Biochemist: The target is a STAS domain-containing protein from Methanobacteriaceae: MEITKNYNEKELTLNIEGRIDTITSQELDKEIQDEMGNFDSLTLDFSDVEYISSAGLRVLISTQKKLKADDIPFVITNVNDTIGEIFRMSGFDKILKIE

The starting binder is an antibody Fv: VH: QVQLQQSGPRLVRPSQTLSLTCAISGDSVSNDTATWNWIRQSPSRGLEWLGYTLNGDPVANDYAVSVKSRITVNPDTSRNQFTLQLNSVTPEDTALYYCARFEFPYGFNYWGQGTLVTVSS VL: QSALTQPASVSGSPGQSITISCTGTSSDPRYRFFASWYQQHPDKAPKVLLYYLNQRASGVSSRFSGSKSGNTASLTISGLQAEDQADYHCSSYTFEGPHVFGGGTKLTVL

Computed backbone of the complex, before any changes:
Amino acid sequence: MEITKNYNEKELTLNIEGRIDTITSQELDKEIQDEMGNFDSLTLDFSDVEYISSAGLRVLISTQKKLKADDIPFVITNVNDTIGEIFRMSGFDKILKIE
Amino acid sequence: QVQLQQSGPRLVRPSQTLSLTCAISGDSVSNDTATWNWIRQSPSRGLEWLGYTLNGDPVANDYAVSVKSRITVNPDTSRNQFTLQLNSVTPEDTALYYCARFEFPYGFNYWGQGTLVTVSS
Amino acid sequence: QSALTQPASVSGSPGQSITISCTGTSSDPRYRFFASWYQQHPDKAPKVLLYYLNQRASGVSSRFSGSKSGNTASLTISGLQAEDQADYHCSSYTFEGPHVFGGGTKLTVL
Repeated sequence: MEITKNYNEKELTLNIEGRIDTITSQELDKEIQDEMGNFDSLTLDFSDVEYISSAGLRVLISTQKKLKADDIPFVITNVNDTIGEIFRMSGFDKILKIE
Repeated sequence: QVQLQQSGPRLVRPSQTLSLTCAISGDSVSNDTATWNWIRQSPSRGLEWLGYTLNGDPVANDYAVSVKSRITVNPDTSRNQFTLQLNSVTPEDTALYYCARFEFPYGFNYWGQGTLVTVSS
Repeated sequence: QSALTQPASVSGSPGQSITISCTGTSSDPRYRFFASWYQQHPDKAPKVLLYYLNQRASGVSSRFSGSKSGNTASLTISGLQAEDQADYHCSSYTFEGPHVFGGGTKLTVL
């Protein structure tokens, strides 16, 4: 899994490539936590994400809860049909903003 | 380890509300990554998913289109259970009702024992 | 609404291999990477056999395997045994909803 950070002023976009599994979800969480407090909005770009595990889903929901508490926008973009179905099966399309 | 225990009436009159309860042990209805589902089975329809509750939050609920106007699934975090309410029942709602836990990627990995509900006069 | 078609019944003799199909009726059968299979004995709740197309649930024999070809997922049971006589249900996700089941297949072991 590879993560690329791109700031546009205080708008952070993380471009994620590969698989978000039990091990790599911890890396994603660390990258998000390391930037906490430095951004006014967060976008996760899933255009190159192939798979997400239940551990990855927990990172997304934890991030959503934390950022919602501070009124910081959180959006996931460019999900493929496979990831979209995982979100629907898990009910996360009802909780997360997916564009 | 995870166990789902169902309860509720087995006979309901047409036009009334069918209400069933599923008690959870070994997990929480507020588990962030599990949905808590109602599924029914009849000879004519096979297995039919009805709806779920997620994260103990009714806003995250989802329902099958075929029953969406009549169904509510309610979590109860204090009792660690969830309920089915199906309004305005007809004899076509006669089925064996199951509660089940779904967790990606494992599917419906825990099921209640089933409750046969008959809708008739 | 079922978007998944299964044969109503299949049969086989002990020791043989049989295959149960589950075919998508929409244009998106290839997205059924999340197809799951459930075994149901009479008077019992369904039990997950395979999830995520071909992953075996805990305690499920290696005689059960899953595959996909085009818009059809397949459950194969090798070395058929008397206790394999049961109903088998496939399940998947569609773009229209989170859960759909096939009509079910009754397996008879002769």

Where does it sit?

Structural biologist: On a mostly helical surface, where the target's hydrophobic Ile61, Ile86, Met89, Phe92 and Ile95 lie among charged Arg58, Lys65, Glu85, Arg88 and Lys94. Binder residues always carry VH or VL here, and numbering is sequential along each chain. All structures and outcomes come from computation, not measurement.

Biochemist: What do VH Phe104Met and VL Tyr52Leu do together?

Structural biologist: They are predicted to weaken binding greatly. VH Phe104, in CDR-H3, rests against target Ile86 and Met89, while VL Tyr52 has no stable contact. The variant cannot be placed reliably. Losing the ring on that hydrophobic patch may matter, but neither change is isolated.

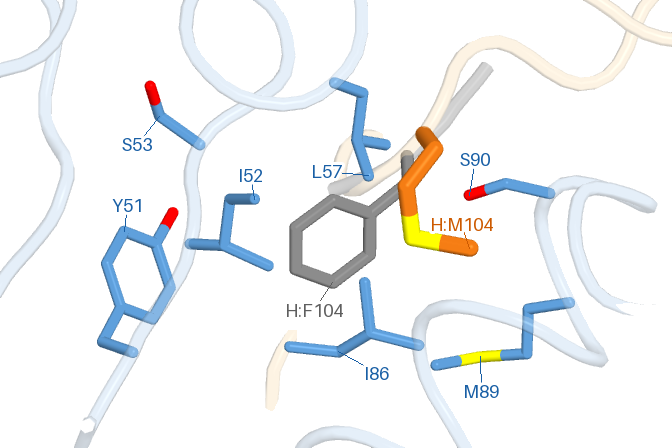
VH Phe104Met overlaid on the earlier pose, with the old side chain gray, the new one orange, and target residues including Ile86 and Met89 blue. Only one of the repeated predictions is pictured each time, with dashes for its possible hydrogen bonds; some don't hold up in repeat predictions, and the text doesn't count them.

Biochemist: And VH Asn55Tyr with VL Thr94Arg?

Structural biologist: That design ranks far lower than the start. VH Asn55 only grazes target Lys65, and VL Thr94 has no consistent partner. With no trustworthy pose for the variant, the contacts leave the drop unexplained.

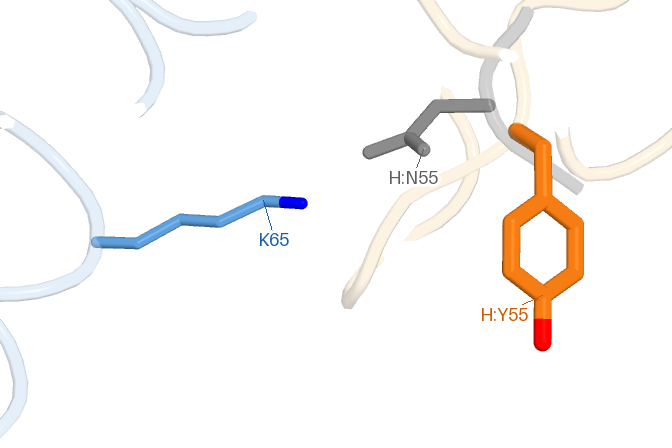
VH Asn55Tyr overlaid on the earlier pose, near target Lys65.

Biochemist: What about VH Glu103Tyr alone?

Structural biologist: It is predicted to bind far worse. VH Glu103 forms a salt bridge with target Arg58. The new pose is uncertain, but a neutral tyrosine cannot supply that charge pairing, which probably explains the loss.

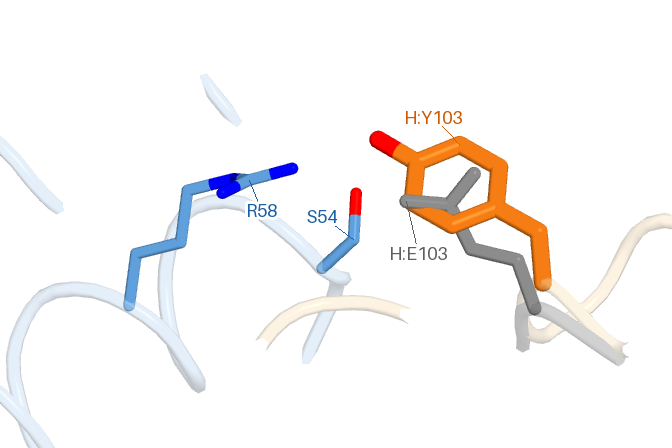
VH Glu103Tyr overlaid on the earlier pose, near target Ser54 and Arg58.

Biochemist: How do VL Tyr31His and VL Tyr93Phe fare?

Structural biologist: They rank about level with the start, which stays. VL His31 hydrogen-bonds to target Glu85, where the tyrosine had no steady contact. VL Phe93 keeps target Met89 and adds Arg88. The extra contacts bring no net benefit.

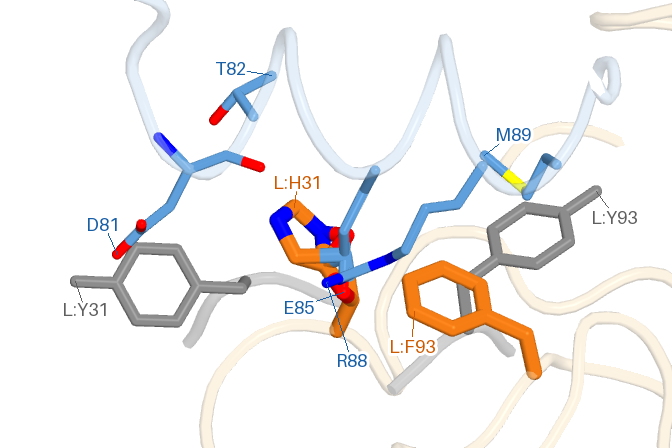
VL Tyr93Phe and VL Tyr31His, with target Glu85, Arg88 and Met89.

Biochemist: And VL Tyr93Val?

Structural biologist: It is predicted to strengthen binding greatly, giving the best design so far. At this CDR-L3 position, tyrosine lies against target Met89 alone, whereas valine meets Glu85, Arg88 and Met89. VL Pro98 also reaches Arg88. A compact, branched side chain probably lets the loop settle closer to the helix.

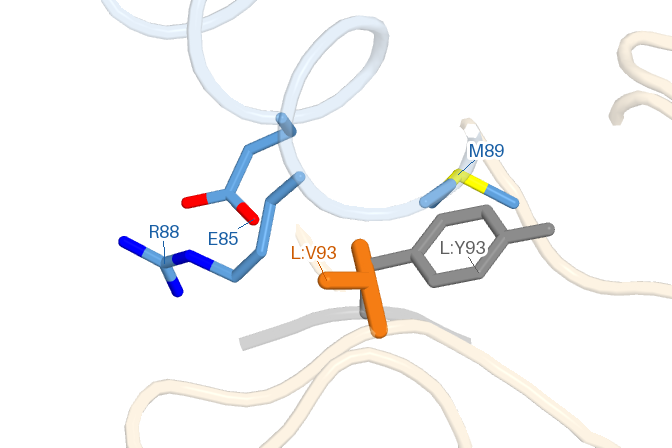
VL Tyr93Val beside target Glu85, Arg88 and Met89.

Biochemist: With that valine in place, what does VL Gly97Glu do?

Structural biologist: Predicted binding is essentially unchanged, so the glycine stays. Either residue only brushes target Arg88, and the added charge makes no salt bridge. Neighbouring VL Glu96 gains a backbone hydrogen bond to Arg88, without evident benefit.

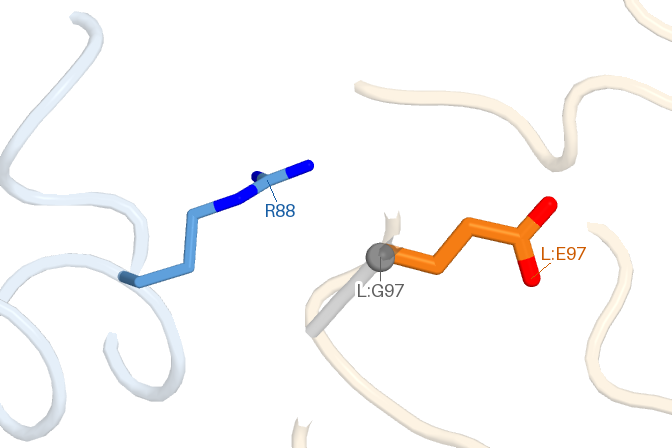
VL Gly97Glu near target Arg88.

Biochemist: What about VH Pro105Trp with VL Arg30Asn?

Structural biologist: The pair ranks far lower. The tryptophan reaches target Tyr51, Ser53 and Ser54, where proline had no stable contact, but VH Phe104 and VL Tyr52 both lose Tyr51. VL position 30 trades a glancing contact with target Glu85 for one with Asp81. The bulky ring may displace its neighbours, though the lost proline rigidity or arginine charge could also matter.

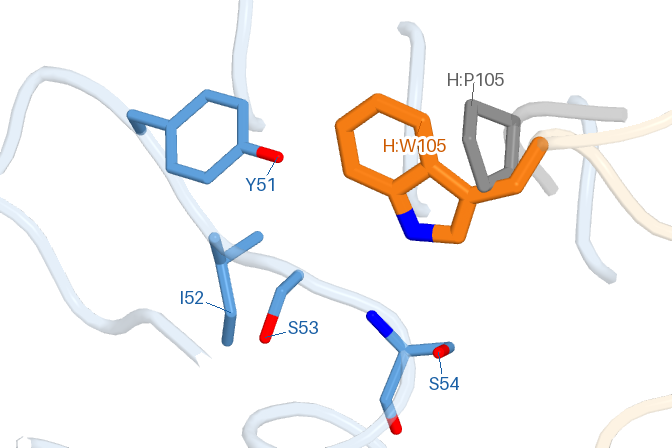
VH Pro105Trp beside target Tyr51, Ile52, Ser53 and Ser54.

Biochemist: And VL Val93His?

Structural biologist: It is predicted to bind worse. Histidine hydrogen-bonds to target Glu85 and keeps Met89, but both it and VL Pro98 lose Arg88, which VL Phe95 picks up. A polar ring seems to fit here less well than valine.

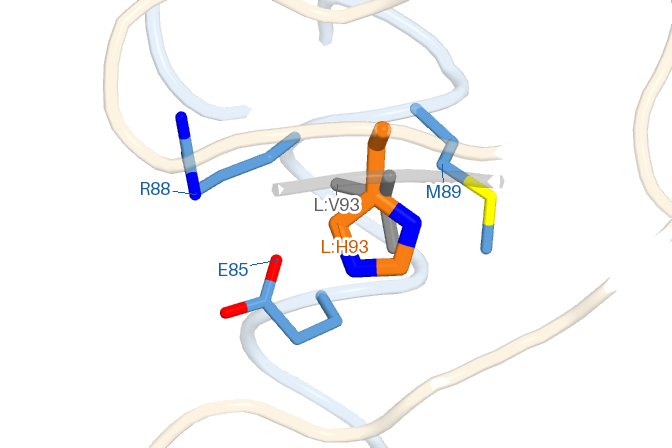
VL Val93His with target Glu85, Arg88 and Met89.

Biochemist: What happens with VH Gly56Ala and VL Phe33Asn?

Structural biologist: This design ranks higher, and both changes carry forward. Neither position touches the target steadily, before or after. Elsewhere, VH Asn31 gains a hydrogen bond to target Arg58, VH Leu54 meets Phe92, and VL Arg30 forms a salt bridge with Glu85. The effect may come indirectly through loop shape, from either change or both.

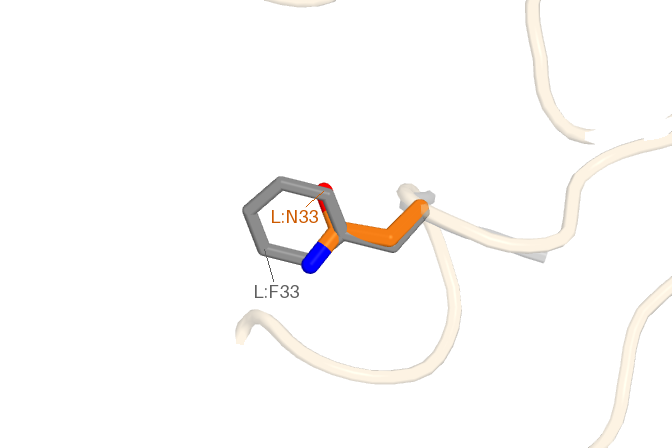
VL Phe33Asn, with no target residue close enough to draw.

Biochemist: How about VH Phe104Tyr with VL Tyr52His?

Structural biologist: They rank about the same as the best design so far and are not kept. VH Tyr104 retains target Ile86 and Met89 and hydrogen-bonds to Tyr51 and the Ile52 backbone, while VL His52 still touches Tyr51. However, VL Thr94 and VL Phe95 lose backbone hydrogen bonds to target Arg88, so gains and losses may cancel.

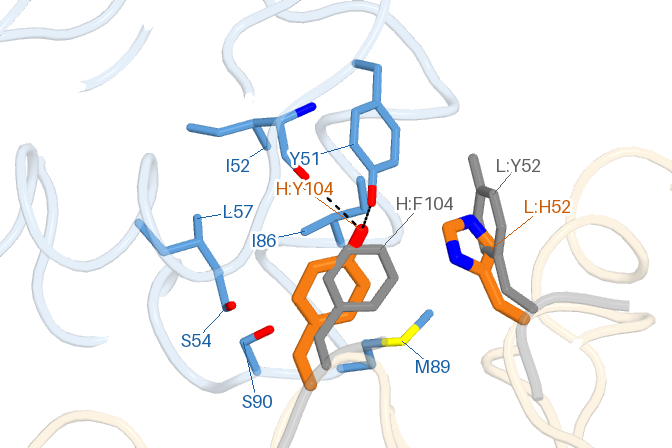
VH Phe104Tyr and VL Tyr52His, with target residues including Tyr51, Ile52, Ile86 and Met89.

Biochemist: And VL Val93His combined with VL Gly97Glu?

Structural biologist: The combination is predicted to weaken binding. Histidine again gives up target Arg88, which the glutamate hardly reaches. VH Phe104 also loses target Met89, and VL Arg30 its salt bridge. The single changes point to histidine as the likelier cause.

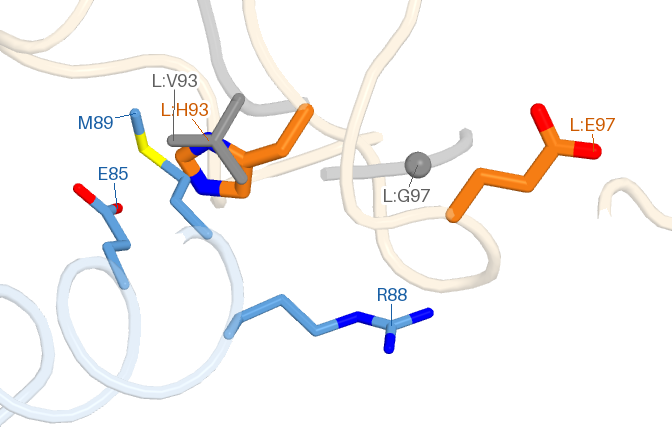
VL Val93His and VL Gly97Glu near target Glu85, Arg88 and Met89.

Biochemist: What do VL Val93Ile and VL Phe95Lys do?

Structural biologist: They leave the ranking about where it is, so neither is adopted here. Isoleucine keeps valine's partners, as suits their similar chemistry. The lysine only skims target Arg88, losing the backbone hydrogen bond that VL Phe95 makes.

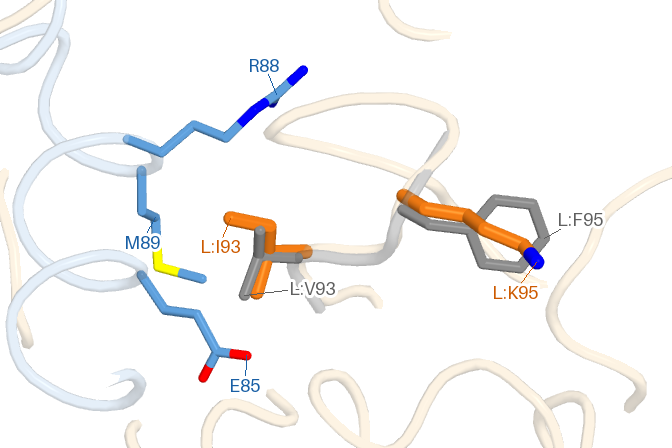
VL Val93Ile and VL Phe95Lys near target Glu85, Arg88 and Met89.

Biochemist: And VH Ala60Arg?

Structural biologist: It is predicted to bind about equally well, and alanine stays. Alanine touches target Ile95, while arginine lies along Lys94 and hydrogen-bonds to its backbone. Other contacts shift both ways, with VH Ala56 gaining target Ile95 and VH Asp32 losing Ile61, suggesting an even trade.

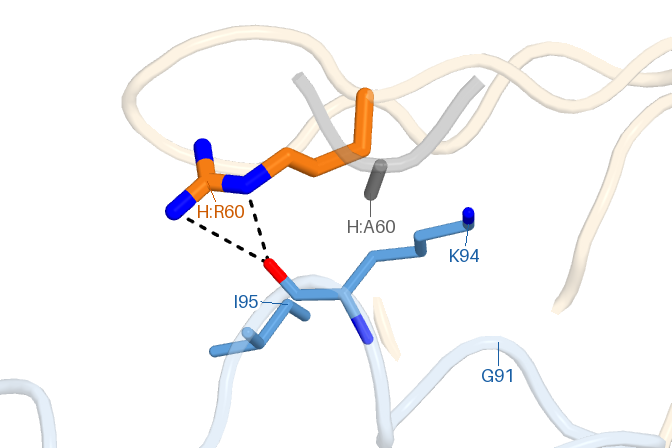
VH Ala60Arg beside target Gly91, Lys94 and Ile95.

Biochemist: What about VL Tyr52Phe with VL His99Val?

Structural biologist: That design ranks lower. VL Phe52 still meets target Tyr51, but VL Val99 loses the histidine's contact with Met89, and VH Leu54 leaves Phe92. Valine may be too short to reach Met89, although the changes are not separated.

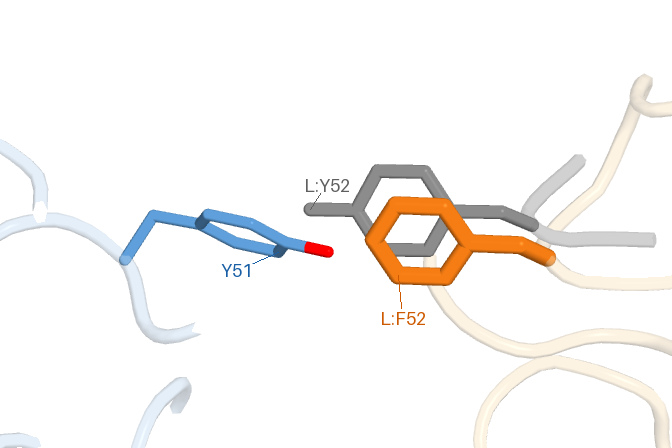
VL Tyr52Phe beside target Tyr51.

Biochemist: How does VH Asp32Phe fare?

Structural biologist: Predicted binding hardly moves, so aspartate remains. Phenylalanine keeps target Ile61 and leans on Arg58, but gives up the salt bridge to Lys65. VH Asn31 and VH Thr33 also lose hydrogen bonds to Arg58. New packing may just offset the lost polar contacts.

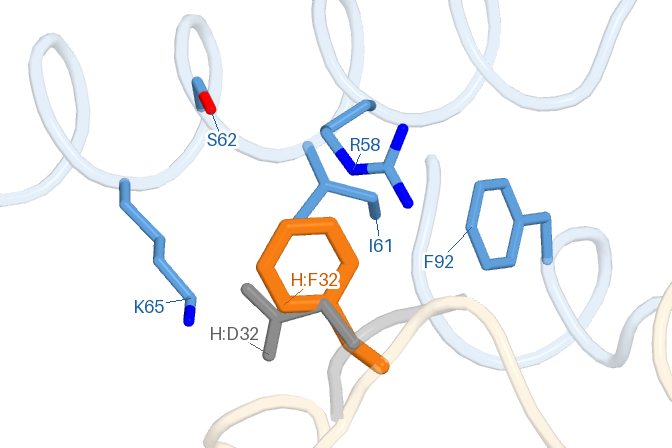
VH Asp32Phe among target residues including Arg58, Ile61 and Lys65.

Biochemist: And VH Asp57Ile with VL Val93Ile?

Structural biologist: Together they are predicted to bind better, and both are kept. VH Ile57 makes a backbone hydrogen bond to target Gln64, where aspartate had no steady contact. Nearby, VH Ala56 gains target Ile95 and VH Ala60 gains Lys94, though VL Arg30 loses its bridge to Glu85. VL Ile93 keeps valine's partners. CDR-H2 may sit better, but neither change alone can take the credit.

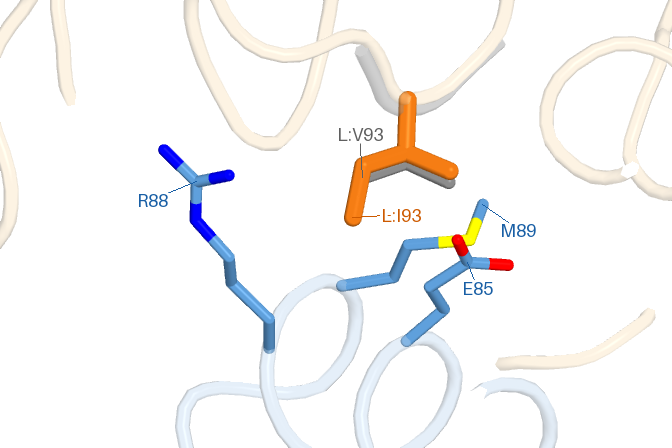
VL Val93Ile beside target Glu85, Arg88 and Met89.

Biochemist: Which design is best overall?

Structural biologist: That one, which ranks far higher than the start. It carries VH Gly56Ala, VH Asp57Ile, VL Phe33Asn and VL Tyr93Ile: VH: QVQLQQSGPRLVRPSQTLSLTCAISGDSVSNDTATWNWIRQSPSRGLEWLGYTLNAIPVANDYAVSVKSRITVNPDTSRNQFTLQLNSVTPEDTALYYCARFEFPYGFNYWGQGTLVTVSS VL: QSALTQPASVSGSPGQSITISCTGTSSDPRYRNFASWYQQHPDKAPKVLLYYLNQRASGVSSRFSGSKSGNTASLTISGLQAEDQADYHCSSITFEGPHVFGGGTKLTVL

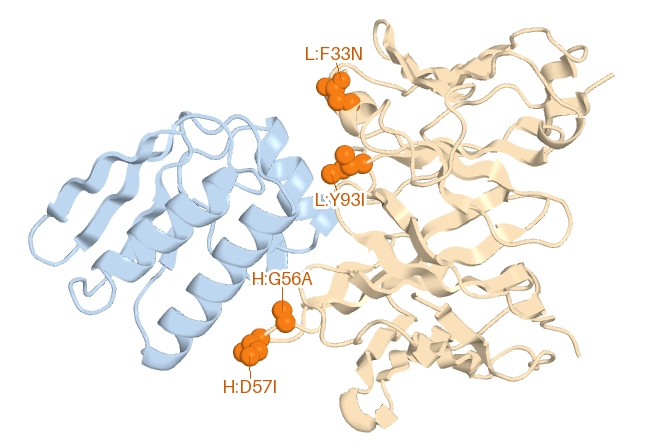
The whole final complex, with the target pale blue, the binder pale orange, and side chains that differ from the start as orange spheres.

Biochemist: So what does this target want from a binder?

Structural biologist: The predictions favor a branched aliphatic residue, valine or isoleucine, at VL 93 against target Glu85, Arg88 and Met89. They favor rings around target Ile86 and Met89, supplied by VH Phe102, VH Phe104, VL Phe34 and VL His99, and an acid at VH 103 to pair with Arg58. In the best design, hydrophobic VH Leu54 and VH Ala56 cover the target's Phe92 and Ile95 patch.

They argue against tyrosine or histidine at VL 93 and tyrosine at VH 103. Less certainly, because these changes come in pairs, they disfavor removing the rings at VH 104 or VL 99 and adding bulk at VH 55 or VH 105. An extra hydrogen bond alone is no assurance of better predicted binding.